# Reshaping a nanobody against a Uma2 family endonuclease

Our target is a Uma2 family endonuclease from Streptomycetaceae, possibly just one domain of it: MTERTVYEHLRKYAAELVPAEGVGYPEISHGQIVMMMSPVKRHELAARRLRRQLDDQVGRTNPGYIAETGPQVESVPLGIMRRPDLVVIPEASLEEEGENVDASEVLLVAEIVSRTNPENDYVGKMRDYPAMKIPHYLIIDPRTGTCHHHARPVGCGDQARYDKSRDYDFGEVITIGEWTVDSGEFLRYGASSS

Our starting binder is this nanobody: QVQLVESGGGLVQPGGSLRLSCVASGFAVSVPNMNWFRQAPGKEREFVAGVQSGSDKIYYADSVKGRFTVSRDDAKNTVYLQMNSLKPEDTGVYYCKRSSDFLVPPLWGQGTQVTVSS

The site is a patch of strands and loops spanning target Lys164 to Arg188. Numbering is sequential along each chain, with no antibody scheme. Every structure and outcome we discuss is computed, and none is measured.

The binder's CDR3 faces target Lys164 through Glu172, and its CDR2 lies against target Val173 and Asp182. In the binder's framework, Phe37 rests on target Asp169 and Glu172, Phe47 covers target Gly171, and Glu44 pairs with target Arg188. Each step mutates the current lead, our best design so far.

## 1. Positions 99, 100 and 101

We begin in the binder's CDR3 with Ser99 to Gly, Ser100 to Asn and Asp101 to Met. The result is a large predicted loss. Originally, Ser99 hydrogen-bonds to target Glu172, Ser100 hydrogen-bonds to the backbone of target Asp167, and Asp101 forms a salt bridge with target Arg166. The variant has no reliable placement on the target. Glycine lacks a hydroxyl and methionine a charge, so lost polar pairings are a plausible cause.

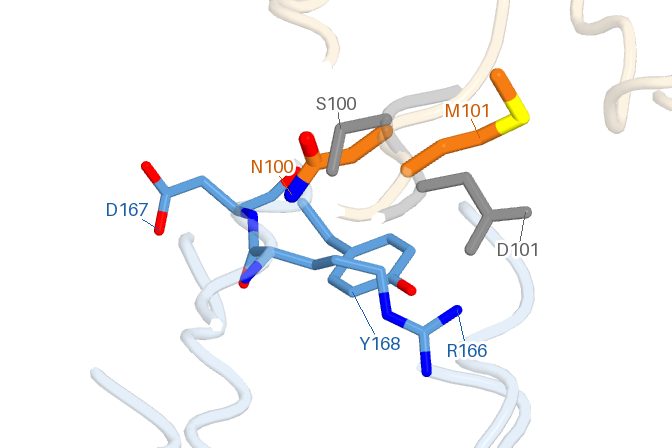
Ser100 to Asn and Asp101 to Met are overlaid on the earlier pose, with old side chains gray, new ones orange, and target Arg166, Asp167 and Tyr168 blue. Here and below, any dashes link polar atoms that lie close in one sampled model; the description keeps to bonds found in a majority of the models.

## 2. Positions 33, 101 and 102

Next come Asn33 to Thr in CDR1, with Asp101 to Leu and Phe102 to His in CDR3. This scores far below the starting design. Asn33 only grazes target Val173 and Thr175, while Phe102 lies against target Ala151, Lys164 and Arg166. No convincing complex emerges. Leucine cannot replace Asp101's salt bridge, though any of the three mutations could contribute.

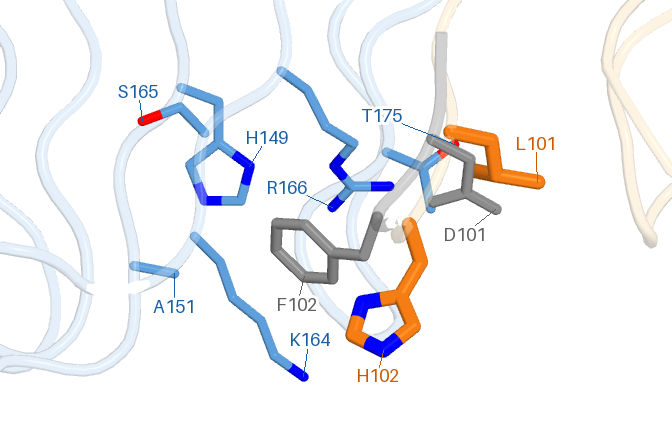
Phe102 to His and Asp101 to Leu appear on the earlier pose near target Lys164 and Arg166.

## 3. Positions 99 and 100

Ser99 to Asp with Ser100 to Ile is predicted to be very harmful. The binder's position becomes uncertain. Aspartate would put a negative charge where serine hydrogen-bonds to target Glu172, and isoleucine brings branched, nonpolar bulk to a polar contact with the target's backbone.

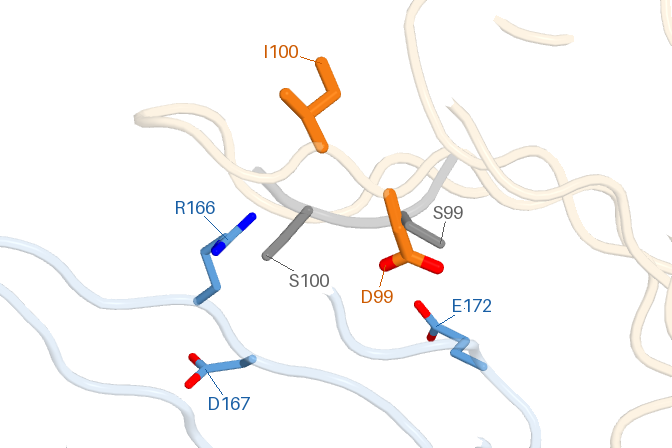
Ser99 to Asp and Ser100 to Ile are overlaid beside target Arg166, Asp167 and Glu172.

## 4. Positions 59, 99 and 102

Now we combine Tyr59 to Ser in CDR2 with Ser99 to Leu and Phe102 to Leu. The combination is expected to hurt badly. Tyr59 ordinarily rests on target Val173 and Asp182. Removing two aromatic rings and the hydroxyl serving target Glu172 leaves no dependable pose, and we cannot apportion the blame.

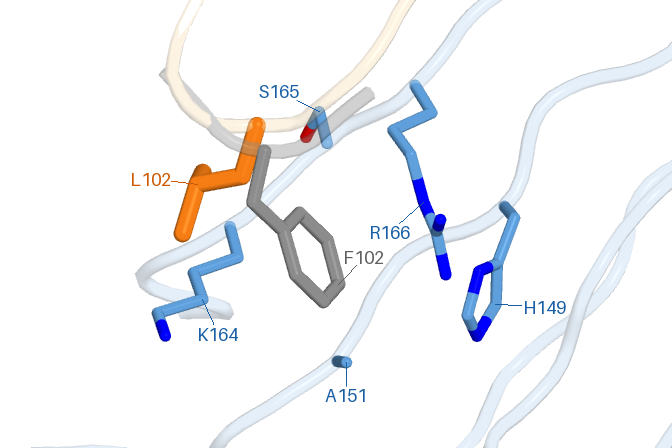
Phe102 to Leu is set on the earlier pose near target Ala151, Lys164 and Arg166.

## 5. Positions 59, 99 and 100

With Tyr59 to Gln, Ser99 to Glu and Ser100 to Arg, the binder is far inferior by the score. No clear binding mode remains. Like charges may be responsible: the new glutamate would sit near target Glu172, and the new arginine near target Arg166.

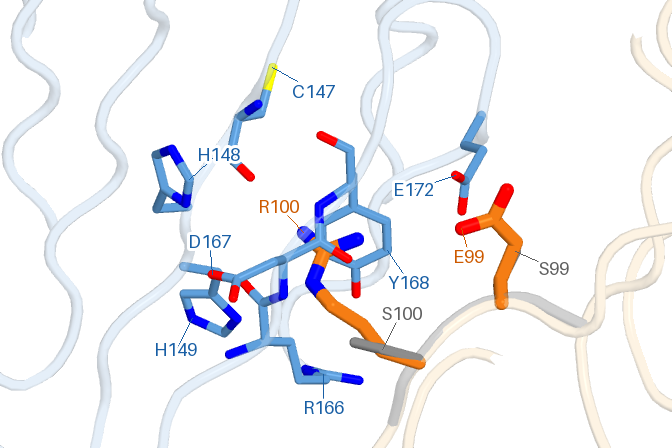
Ser99 to Glu and Ser100 to Arg are overlaid near target Arg166, Asp167 and Glu172.

## 6. Positions 35 and 100

Asn35 to His in CDR1, together with Ser100 to Arg, gives a steep predicted loss. Asn35 merely brushes target Glu172, whereas Ser100 bonds to the target's backbone. The variant cannot be placed with confidence even though Ser99 is intact. Arginine may be too large here, but the histidine is also a suspect.

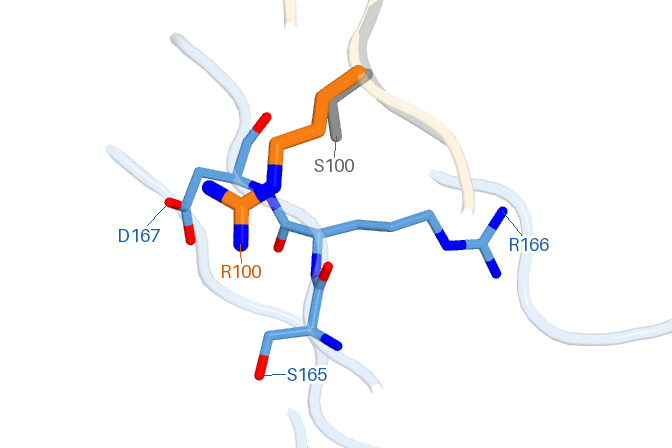
Ser100 to Arg appears on the earlier pose beside target Ser165, Arg166 and Asp167.

## 7. Positions 28 and 103

Ala28 to Thr in CDR1, together with Leu103 to Gly in CDR3, gives a predicted gain. Neither position makes lasting contact with the target, before or after, but the neighboring Phe102 now also touches target Ser165. Perhaps glycine's flexibility lets the loop settle differently; the contacts alone do not explain the result. Both mutations pass into the current lead.

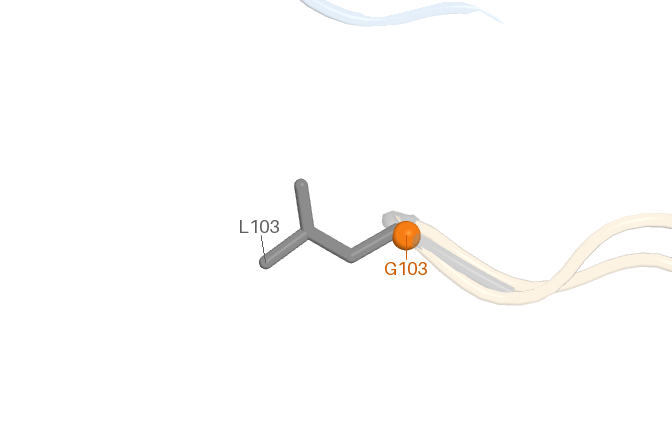
Leu103 to Gly is shown with no target residue close enough to draw.

## 8. Positions 59 and 99

Tyr59 to Ile with Ser99 to Asn scores far below the current lead. Isoleucine could in principle pack against target Val173, and asparagine could donate a hydrogen bond to target Glu172, yet no trustworthy pose appears. Shape and reach may matter as much as chemical type.

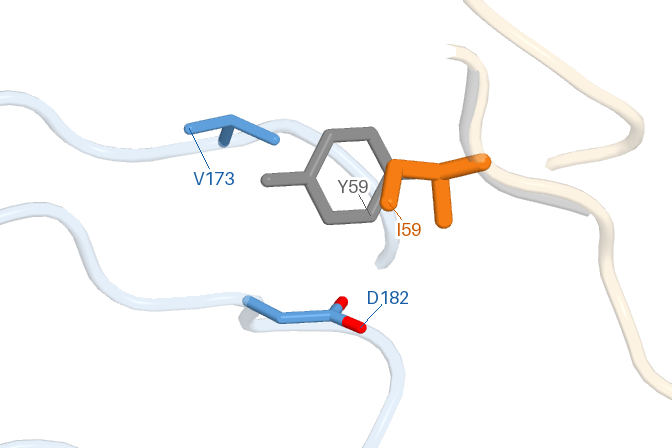
Tyr59 to Ile is overlaid beside target Val173 and Asp182.

## 9. Positions 59 and 99 again

Pairing Tyr59 to Ile with Ser99 to Arg is expected to hurt severely. Arginine might seem a natural partner for target Glu172, but the complex is again unresolved. Binder Lys97 already pairs with that glutamate, and there may be little room for another long side chain. The isoleucine could equally be at fault.

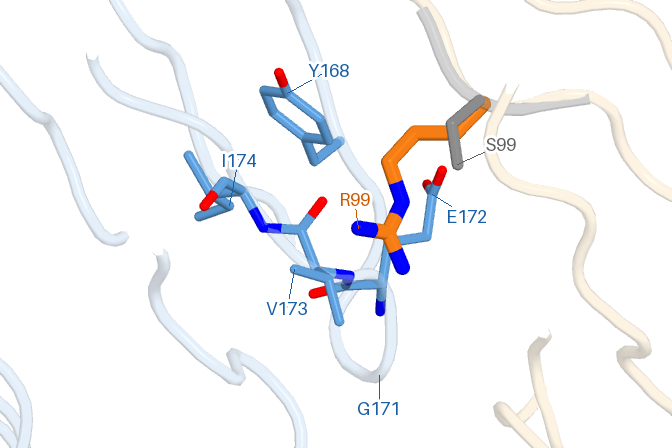
Ser99 to Arg is set on the earlier pose near target Tyr168, Glu172 and Val173.

## 10. Position 102

Phe102 to Lys, on its own, is predicted to be strongly harmful. The ring lies against target Lys164, Ser165 and Arg166, and with lysine there the binder has no settled position. A positive charge beside two positive target residues suggests repulsion.

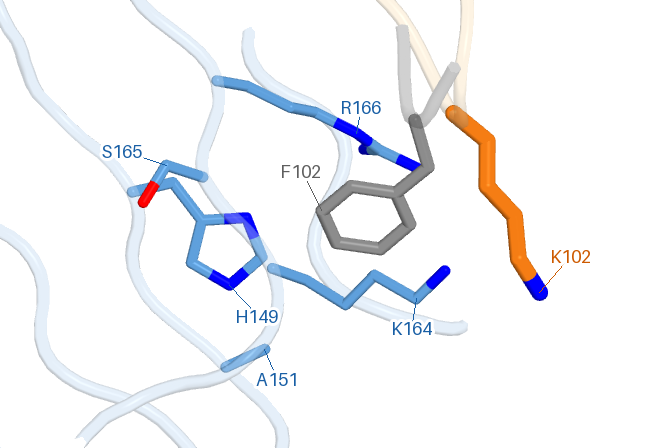
Phe102 to Lys is overlaid near target Lys164, Ser165 and Arg166.

## 11. Positions 59, 97 and 99

Here we make Tyr59 to Leu, Lys97 to His in CDR3, and Ser99 to Glu. The design is greatly inferior by the score. Lys97 normally forms salt bridges with target Asp169 and Glu172. A shorter, mostly neutral histidine and an added acid probably suit that negative patch poorly, and no credible pose survives.

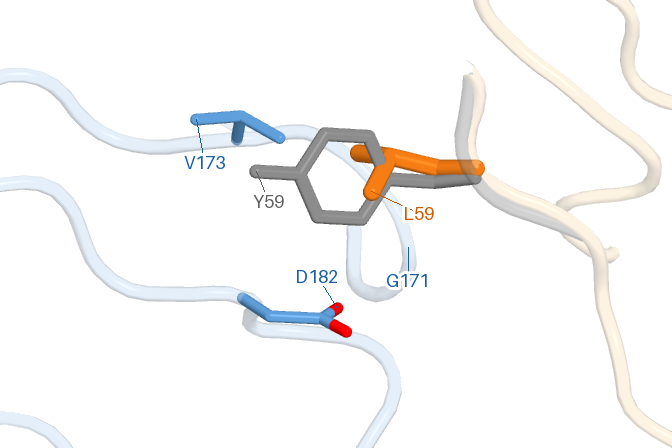
Tyr59 to Leu appears on the earlier pose near target Gly171, Val173 and Asp182.

## 12. Position 101

The single mutation Asp101 to Lys brings a large predicted loss. It reverses the charge that pairs with target Arg166, and the pose becomes unreliable. Alongside the methionine and leucine variants, this suggests that position 101 needs its acid.

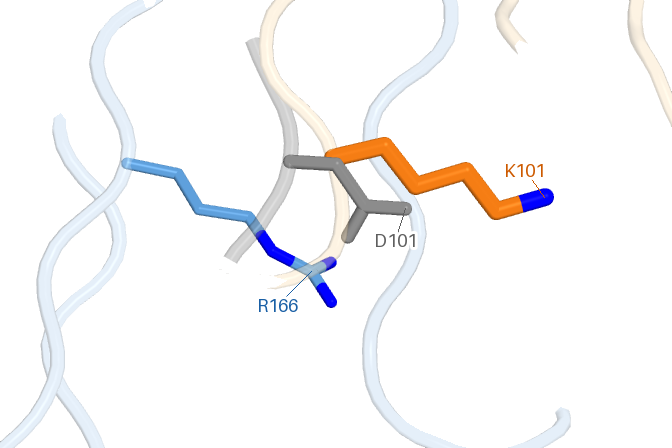
Asp101 to Lys is overlaid beside target Arg166.

## 13. Positions 57, 59 and 102

Lys57 to Thr and Tyr59 to His in CDR2, plus Phe102 to Asp, are together predicted to be helpful. Position 57 has no persistent target contact in either form. His59 keeps tyrosine's contact with target Val173 but not with Asp182. Asp102 still lies against target Lys164 and adds a salt bridge to target Arg166.

Elsewhere, binder Gln52 now touches target Val173, and binder Ser100 packs against target Arg166 and Asp167. Charge pairing is an appealing explanation, although no mutation is isolated. All three carry forward into the current lead.

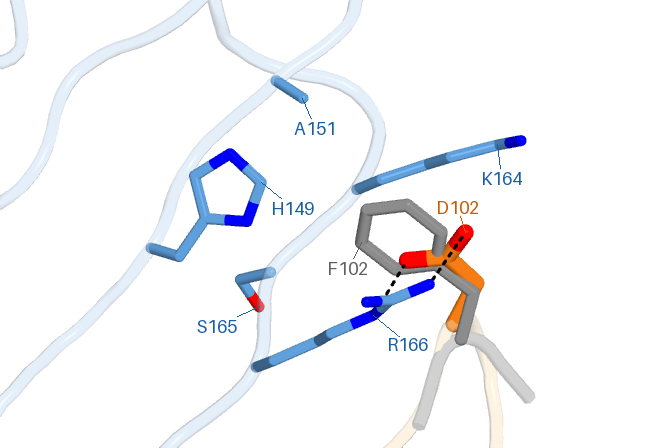
Phe102 to Asp is shown near target Lys164, Ser165 and Arg166.

## 14. Position 102 again

Asp102 to Glu scores above the current lead. The salt bridge moves from target Arg166 to target Lys164. The extra methylene may supply the reach for a better division of labor, with Asp101 serving the arginine and Glu102 the lysine.

Some contacts disappear: binder Asn35 loses the hydrogen bond and packing it had by now with target Glu172, and Ser100 loses its bond to the backbone of target Asp167. We keep the glutamate.

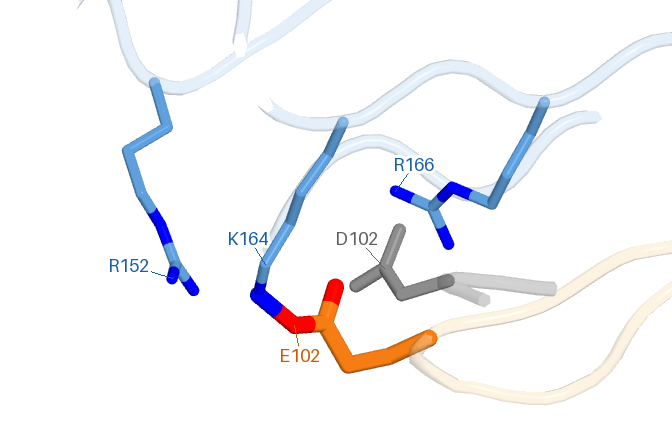
Asp102 to Glu is shown with target Arg152, Lys164 and Arg166.

## 15. Positions 33, 97 and 100

Asn33 to Leu, Lys97 to His and Ser100 to Tyr are expected to hurt considerably. In the current lead, Asn33 is peripheral, Lys97 holds its two salt bridges, and Ser100 nestles against target Arg166 and Tyr168, making a backbone hydrogen bond with the latter. The variant finds no convincing pose, plausibly through lost charge pairing, crowding by tyrosine, or both.

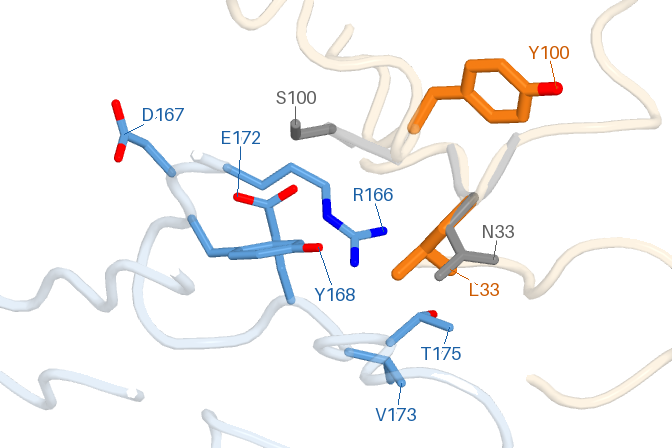
Ser100 to Tyr and Asn33 to Leu are overlaid near target Arg166, Tyr168, Val173 and Thr175.

## What this target wants

The best design comes from step 14. It scores far above the start and has a confidently predicted interface: QVQLVESGGGLVQPGGSLRLSCVASGFTVSVPNMNWFRQAPGKEREFVAGVQSGSDTIHYADSVKGRFTVSRDDAKNTVYLQMNSLKPEDTGVYYCKRSSDEGVPPLWGQGTQVTVSS

It carries Ala28 to Thr, Lys57 to Thr, Tyr59 to His, Phe102 to Glu and Leu103 to Gly.

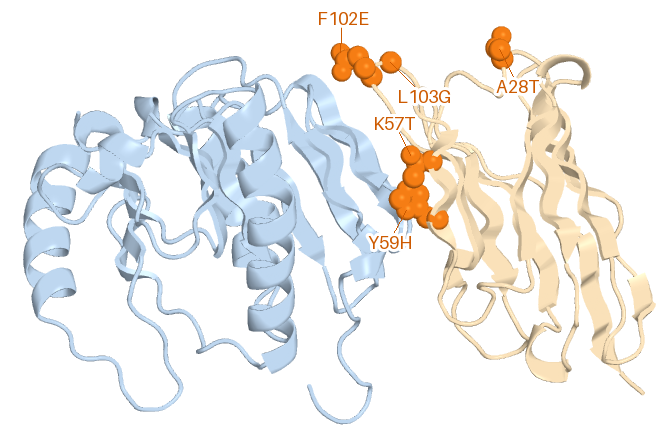
The final complex shows the target in pale blue and the binder in pale orange, with side chains that differ from the start as orange spheres.

The predictions favor a CDR3 that complements the target's charges: lysine at 97 for target Asp169 and Glu172, aspartate at 101 for target Arg166, and glutamate at 102 for target Lys164. They also favor small, polar serines at 99 and 100, facing target Glu172 and Tyr168 respectively. Every variant that replaces either serine or Lys97 fares much worse, though none changes them singly.

Around this core, binder Gln52 and His59 cover target Val173. The framework contacts, never varied, persist: Phe37 on target Asp169 and Glu172, Phe47 on target Gly171, and Glu44 with target Arg188.

The clearest thing to avoid is a positive charge at binder position 101 or 102, where lysine alone is enough to undo the predicted complex.